Editing a nanobody against the bacterial antiterminator Rof

This site on the bacterial transcriptional antiterminator Rof poses a mixed chemical problem. Glutamates lie among hydrophobic side chains and exposed strand backbone, so a binder has to cover greasy surface without leaving polar groups unpaired. Everything said here about structures and binding comes from computational prediction, not measurement.

Target sequence: MKSDYVPIACLLHEQFEYAVLKRAWLELVWRDEMGLELHGKVRPTDVYTQAGAEYLQGVTESDERVKIRLDLIGEARWGDSGEAFEGWDRPACRKPDSQD

Starting nanobody: QVQLVESGGGLVQPGGSLRLSCAASGSISSTNVRGWYRQAPGKQRELVAHITSDGSTYYADSVKGRFTISRDNAKNTVYLQMNSLKPEDTAVYYCNEGQQRRRGSLIIIRFSTDSWGQGTQVTVSS

Folding the sequences together gives this model.
Amino acid sequence: MKSDYVPIACLLHEQFEYAVLKRAWLELVWRDEMGLELHGKVRPTDVYTQAGAEYLQGVTESDERVKIRLDLIGEARWGDSGEAFEGWDRPACRKPDSQD
Amino acid sequence: QVQLVESGGGLVQPGGSLRLSCAASGSISSTNVRGWYRQAPGKQRELVAHITSDGSTYYADSVKGRFTISRDNAKNTVYLQMNSLKPEDTAVYYCNEGQQRRRGSLIIIRFSTDSWGQGTQVTVSS
């Protein structure tokens, strides 16, 4: 039986990395691994892989630290524009390389 | 305990409308969030919309602008008005109940994992 983590699309992953770089606030809806649904603004501080799953680390407006599994994020929007992330319906990323 | 009964589903053409109802019986004070989920064939059950006891609403991106959740406290009933329906809205729609809490600046919503209603089928077909 494989892990229950489902890799997200490359475009989504890149947008989370860009948010870290820009110190952007995101409006997120996600679930924790116990199934609780969480809503709020998060400023991502890191994106990393651990034990076969990918995570977003960040802080909330109330300075609480959060660790969010990327495949459990159901909605992400840029906090300043309200514009939604793109790529939610794409399969896991596979970047074309220079031809192989 | 609270019993939830979904109704109002049916067969509708693309672009059409349906209004789903979620009637609750039992203690109203045991719930402060009601939500609609749906499960399409071969897909996971997904959140569609929810409404708190004070009227705050949330919608999945896929239904924003087309669906409206509302409530009638006198009838202990929550409605989902579905407009501009698309074939991808075809699913069994389930009502569920839950609780909302704040944790700092975050909102936490917990729906029951084992008190699903029977659901109501919505089919959007040309």
């Amino acid at each position: 039986m494989k892990s229950d983590y489902v890799p997200i699309a490359c475009l989504l992953h890149e947008q989370f990395e860009y948010a870290v770089l820009k110190r952007a606030w995101l409006e997120l809806v996600w679930r924790d691994e116990m199934g609780l649904e969480l809503h709020g603004k998060v400023r991502p501080t890191d994106v990393y892989t651990q034990a076969g799953a990918e995570y977003l680390q960040g802080v909330t407006e109330s300075d609480e630290r959060v660790k969010i599994r990327l495949d459990l994020i159901g909605e992400a929007r840029w906090g300043d524009s309200g514009e939604a992330f793109e790529g939610w319906d794409r399969p896991a990323c596979r970047k074309p390389d220079s031809q192989d | 305990q609270v019993q939830l009964v979904e109704s109002g589903g049916g067969l509708v053409q693309p672009g059409g409308s349906l209004r789903l109802s979620c009637a609750a019986s039992g203690s109203i004070s045991s719930t402060n969030v009601r939500g609609w989920y749906r499960q399409a064939p071969g897909k996971q059950r997904e959140l569609v919309a929810h409404i708190t006891s004070d009227g705050s609403t949330y919608y999945a991106d896929s239904v924003k602008g087309r669906f409206t959740i509302s409530r009638d406290n006198a009838k202990n009933t929550v409605y989902l008005q579905m407009n501009s329906l698309k074939p991808e809205d075809t699913a069994v729609y389930y009502c569920n109940e839950g609780q909302q809490r704040r944790r700092g600046s975050l909102i936490i919503i917990r729906f029951s994992t084992d008190s699903w209603g029977q659901g109501t089928q919505v089919t959007v077909s040309s």

Numbering runs sequentially along each chain, with no antibody scheme. In the starting model, the binder's CDR3 paired with the target strand from E37 to H39, with CDR2 and the framework alongside. Each variant was made from, and compared with, the best design so far, called the parent.

Variant 1. The edits were Y to Q at position 58 in CDR2 and L to S at position 106 in CDR3. Y58 had rested against target V29 and H39, and L106 against target W30, G40 and T60. Introducing them sharply lowered the predicted affinity. No reliable pose emerged, plausibly because both hydrophobic contacts gave way to smaller, polar side chains.

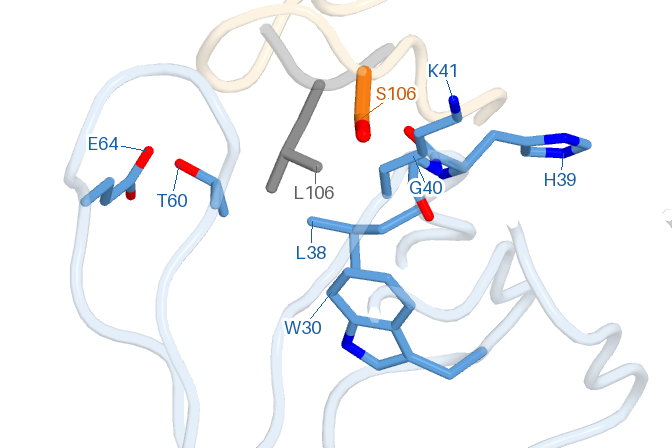
L106S near target W30, G40 and T60, overlaid on the parent's pose, with the old side chain gray, the new one orange and target residues blue. The close-ups each come from a single predicted structure, whose polar contacts are dashed; the text counts only contacts that most of the models share.

Variant 2. CDR3 took S to G at position 105 and I to S at position 107. S105 had hydrogen-bonded to the target's E61 and S62 loop, and I107 had paired backbones with target H39. This was likely a far poorer binder than the parent. The model could not place it with confidence. Glycine lacks the hydroxyl, and both edits may have loosened the loop.

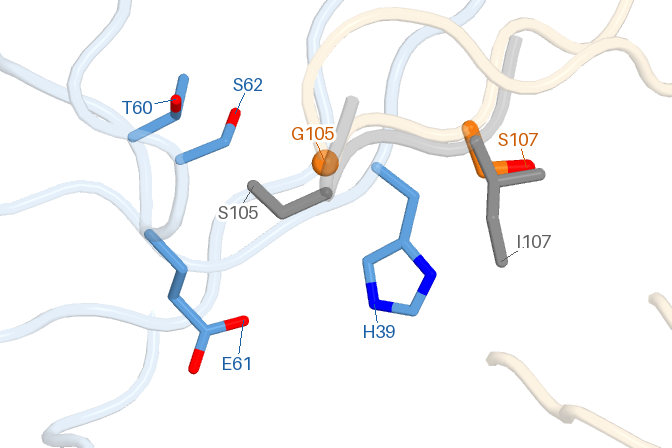
S105G and I107S beside target H39, E61 and S62.

Variant 3. The edits were G to P at position 104 and I to L at position 108. G104 had only grazed target S62, while I108 lay against target L36 and L38. With these edits, the predicted complex weakened greatly. Its pose was uncertain. Proline may have distorted the CDR3 turn, or leucine may have suited the strand less than β-branched isoleucine.

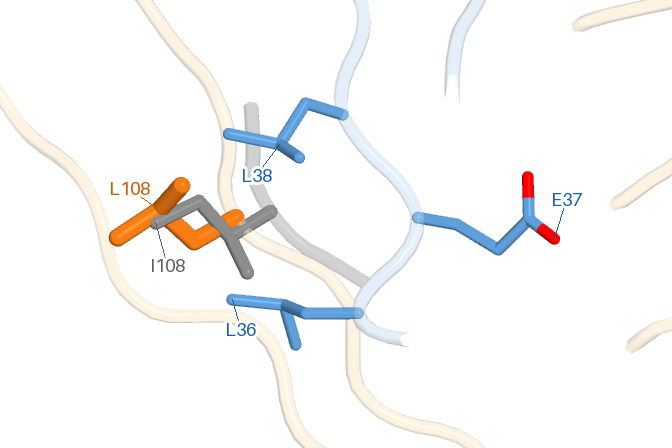
I108L beside target L36, E37 and L38.

Variant 4. CDR3 took R to W at position 101 and I to L at position 107. R101 had no consistent contact, and I107 had its backbone pairing with target H39. Introducing the pair raised the predicted affinity, making this the parent. W101 settled against target L36, while L107 kept the pairing. Covering that leucine with an indole ring is the likelier explanation, though neither edit was tested alone.

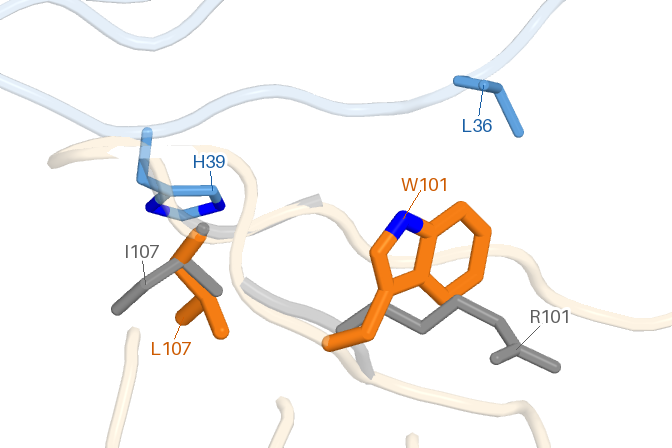
R101W and I107L with target L36 and H39.

Variant 5. The edits were H to Y at position 50 in CDR2 and L to N at position 106. H50 had hydrogen-bonded to target E37, and L106 had filled the patch at target W30, G40 and T60. The result was likely a poorer binder than the parent. It docked differently, with neither new residue in lasting contact. A polar amide probably made a poor substitute for leucine beside the target's tryptophan.

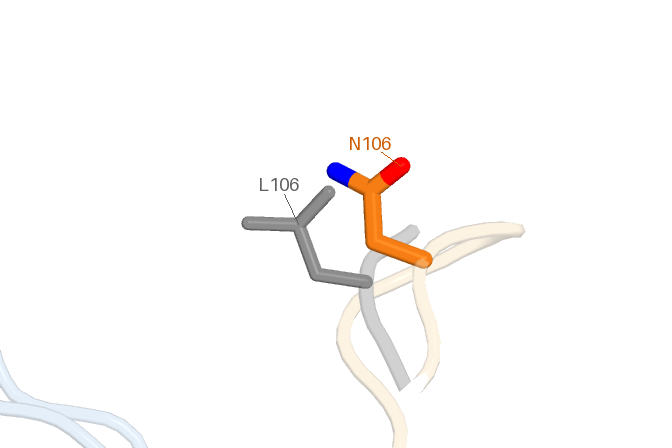
L106N with the parent overlaid on the variant's pose and no target residue near enough to draw.

Variant 6. The edits were Y to F at position 58 and S to P at position 105. In this parent, Y58 touched target V29 and H39 and hydrogen-bonded to target E75, while S105 held target E61 and S62. Owing to the pair, the modelled complex became much weaker. No dependable pose was found. I would suspect the proline, which removes serine's hydrogen-bond donors and restricts the backbone.

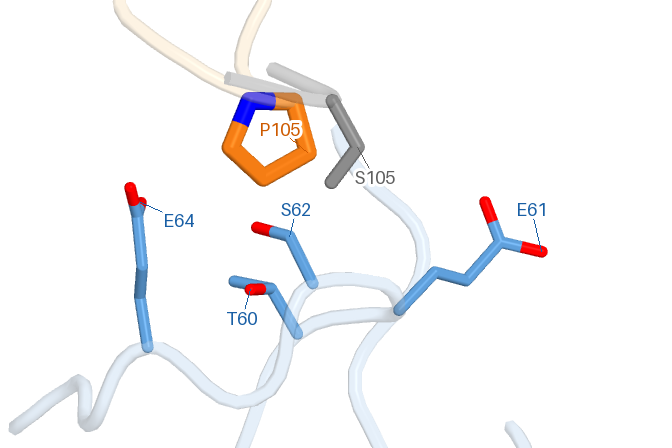
S105P beside target T60, E61, S62 and E64.

Variant 7. The edits were T to N at position 31 in CDR1 and F to W at position 111 in CDR3. Neither old residue had touched the target consistently. Introducing them increased the computed affinity, and both were carried forward. W111 lay against target E37 and hydrogen-bonded to it, while N31 made no steady contact. Binder framework residue Y37 also gained a hydrogen bond to that glutamate, and L107 gained contact with target H39. The indole NH, a donor that phenylalanine lacks, may explain the gain, though N31 could have helped indirectly.

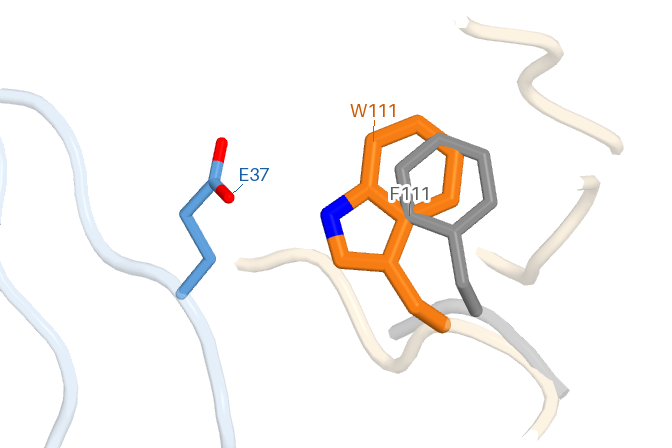
F111W beside target E37.

Variant 8. The edits were Y to A at position 58 and I to L at position 109. Y58 had contacted target V29, H39 and E75, and I109 had paired backbones with target E37. This variant was likely a much poorer binder than the parent. A58 lost hold of the target. L109 kept the pairing and leaned on target E37 and H39, but W111 stopped resting against E37. The new contacts apparently could not make up for the missing ring and the disturbed tryptophan.

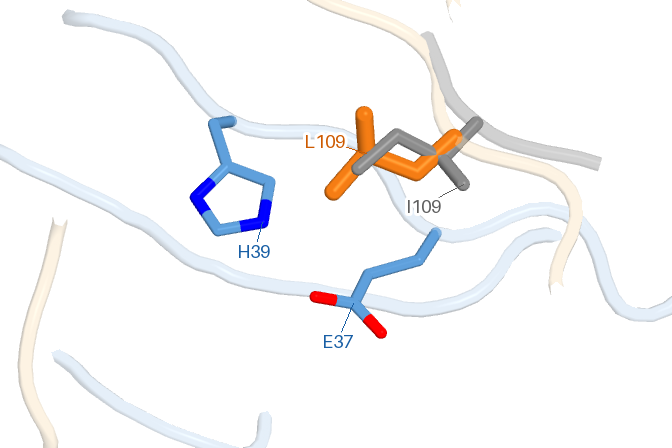
I109L beside target E37 and H39.

Variant 9. CDR3 took S to K at position 105 and W to T at position 111. S105 had bonded to the target's E61 and S62 loop, and W111 to target E37. With these edits, the predicted complex weakened severely. K105 still touched E61 and kept a backbone bond to S62, but the serine's side-chain bonds were gone. T111 made no lasting contact, and binder Y37 let go of E37. Well-placed donors seemed more useful than extra positive charge, even on this acidic surface.

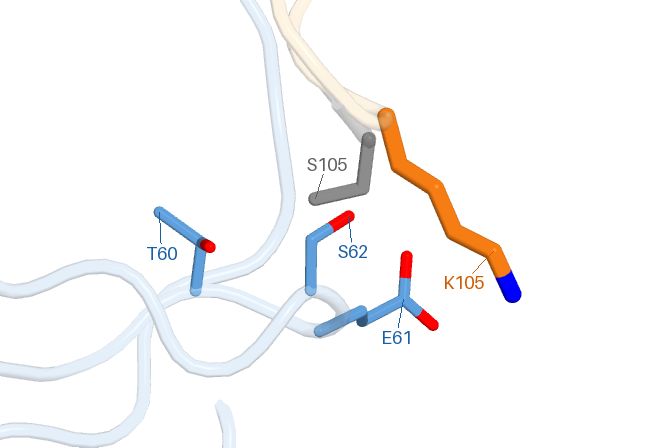
S105K beside target T60, E61 and S62.

Variant 10. The edits were W to R at position 101 and L to N at position 106. W101 had covered target L36, and L106 the patch around target W30. Introducing them cut the predicted affinity steeply. The binder had no trustworthy placement. Since the starting design had docked with R101, losing the leucine was probably the larger problem.

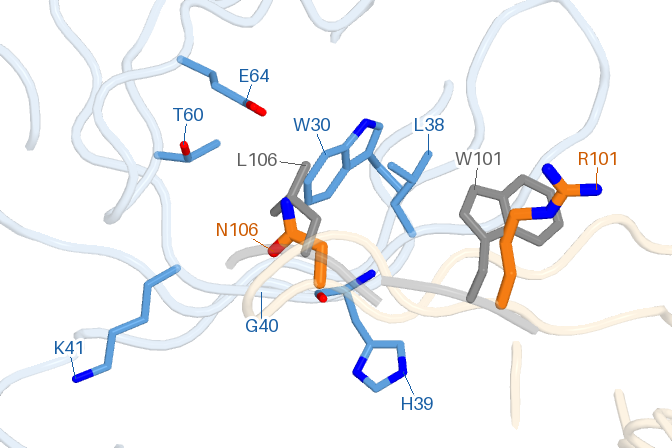
L106N and W101R, with target W30, G40 and T60 among the residues drawn.

Variant 11. The edits were V to A at position 33 in CDR1 and L to I at position 106. V33 had no regular contact, while L106 sat against target W30, G40 and T60. This was likely a weaker binder than the parent. I106 touched W30 and T60 but exchanged G40 for target L38, and A33 stayed out of contact. Binder Y37 lost its bond to target E37, and S105 its packing against target E61. The patch may be sensitive to branching, although A33 could also have shifted the loops.

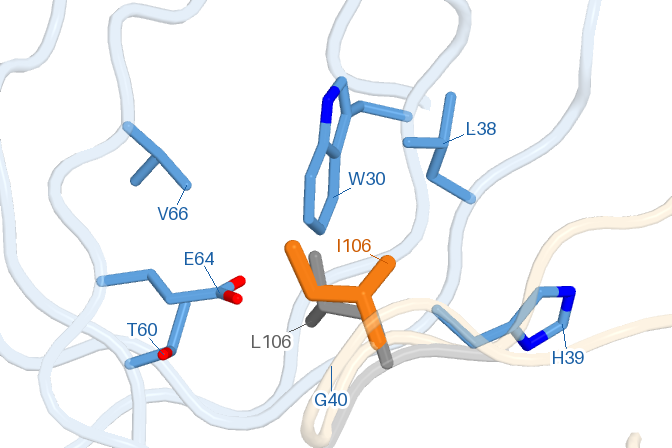
L106I among target W30, L38, G40 and T60.

Variant 12. The edits were I to P at position 108 and I to L at position 109. I108 had covered target L36 and L38, and I109 had paired with the backbone of target E37. Owing to these edits, the computed complex became far weaker. No convincing pose remained. Proline fits poorly within a β-strand, so it may have disrupted the pairing on either side.

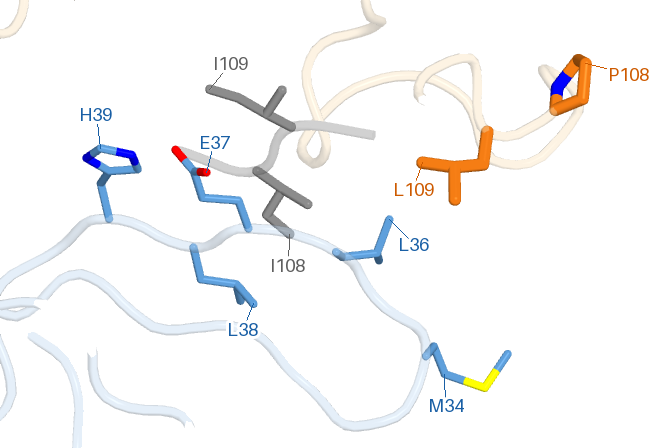
I108P and I109L overlaid on the parent's pose, along target L36 to H39.

Variant 13. The edits were L to W at position 106 and L to S at position 107. L106 had occupied the target's W30 patch, and L107 had both paired with and rested on target H39. Introducing them greatly reduced the predicted affinity. The docking was unreliable. Tryptophan may have been too bulky for the patch, and serine may have supported the strand less well than a longer side chain.

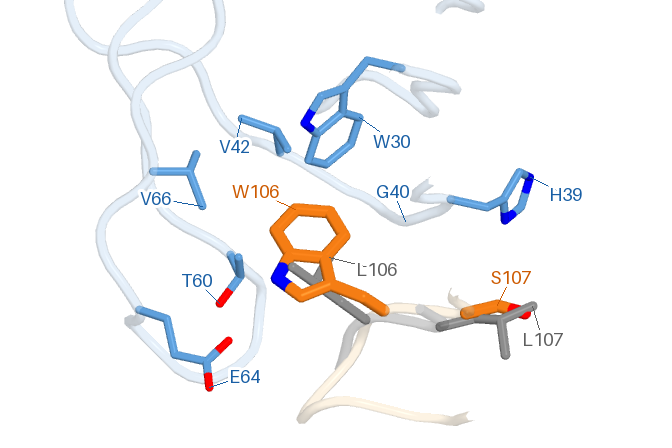
L106W and L107S near target W30, H39, G40 and T60.

Variant 14. The edits were S to Y at position 105 and L to N at position 106. The old residues had held the target's E61 and S62 loop and the neighboring W30 patch, respectively. The result was likely a far worse binder than the parent. The model settled on no clear pose, plausibly because a compact donor and a hydrophobic anchor were lost together.

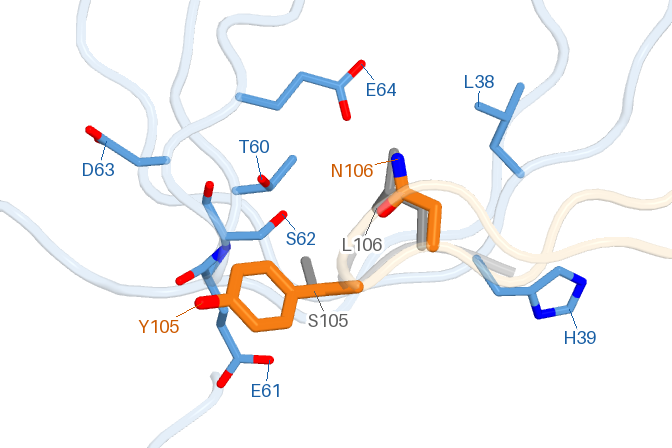
S105Y and L106N overlaid on the parent's pose, near target H39 and T60 to E64.

Variant 15. The edits were H to K at position 50 and W to N at position 111. In this parent, H50 rested on target H39, and W111 lay against and bonded to target E37. With the pair, the predicted complex weakened markedly. K50 formed a salt bridge with E37, but N111 only brushed it. Binder Y37 lost its bond to E37, and Y58 lost target V29 and E75. The salt bridge apparently could not replace that network.

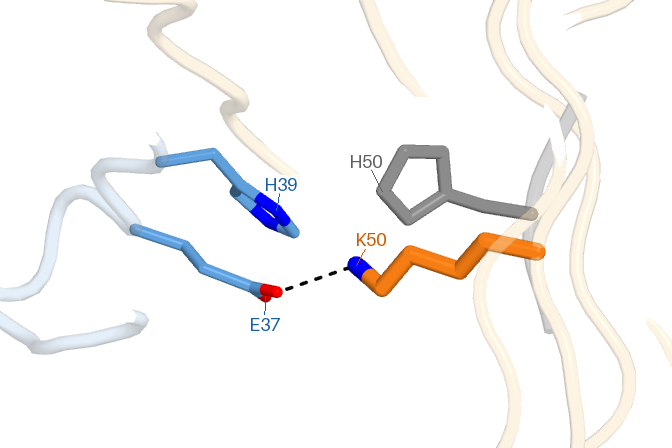
H50K beside target E37 and H39.

Variant 16. The edits were H to L at position 50 and I to H at position 109. H50 had touched target H39, and I109 had paired backbones with target E37. Introducing them lowered the modelled affinity substantially. H109 kept the pairing, hydrogen-bonded to E37 and H39, and lay against H39. However, L50 made no stable contact, binder Y58 left target V29, and L107 came off H39. The new histidine may have displaced better packing.

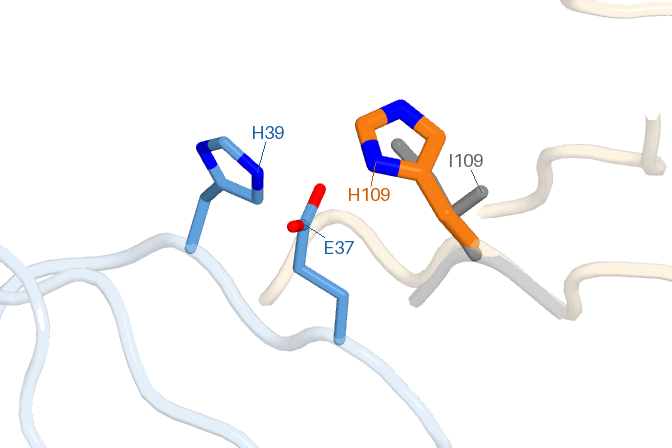
I109H beside target E37 and H39.

Variant 17. The edits were Y to F at position 58 and L to Q at position 107. Y58 had covered target V29 and H39 and bonded to target E75, while L107 paired with and rested on H39. This was likely a better binder than the parent, and both edits were kept. F58 retained the ring contacts without the E75 bond, and Q107 retained only the backbone pairing. The contacts do not explain the gain, but they suggest that the tyrosine hydroxyl was dispensable.

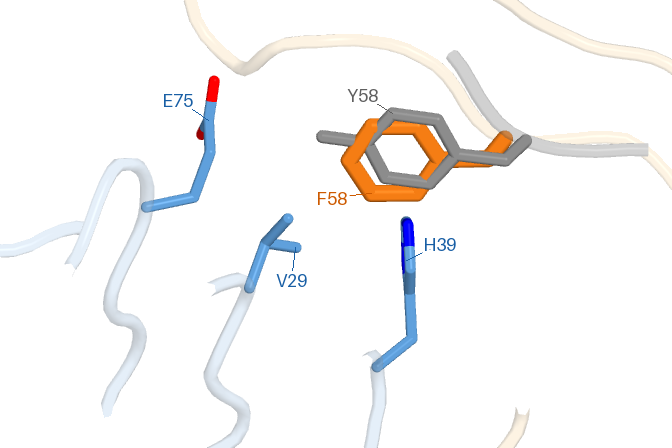
Y58F beside target V29, H39 and E75.

Variant 17 was the best design overall, with a confidently modelled interface and far better predicted binding than the start. It carried N31, F58, W101, Q107 and W111.

Final nanobody: QVQLVESGGGLVQPGGSLRLSCAASGSISSNNVRGWYRQAPGKQRELVAHITSDGSTFYADSVKGRFTISRDNAKNTVYLQMNSLKPEDTAVYYCNEGQQWRRGSLQIIRWSTDSWGQGTQVTVSS

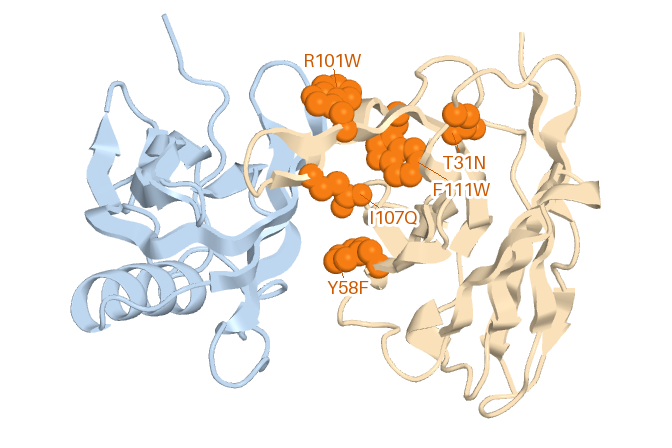
The final complex, with the target pale blue, the binder pale orange and side chains that differ from the start as orange spheres.

The predictions favor a CDR3 strand whose positions 107 and 109 pair with the backbone of target H39 and E37. Around it, they favor a small hydroxyl at 105 for the target's E61 and S62 loop, leucine at 106 for target W30, G40 and T60, and isoleucine at 108 for target L36 and L38. Position 107 accepted isoleucine, leucine or glutamine, while 109 fared best as isoleucine.

Beside the strand, the favored residues are tryptophan at 101 over target L36, tryptophan at 111 sharing target E37 with binder Y37, histidine at 50 against target H39, and an aromatic ring at 58 over target V29 and H39. Salt bridges from binder R103 to target E64 and binder D61 to target R77 were present but never tested.

Because every variant carried paired edits, advice on any single position is an inference. With that caveat, the predictions argue against proline in this stretch of CDR3, polar or oversized residues at 106, serine at 107, losing the rings at 58 or 111, and trading fitted contacts for positive charge just because the target is acidic.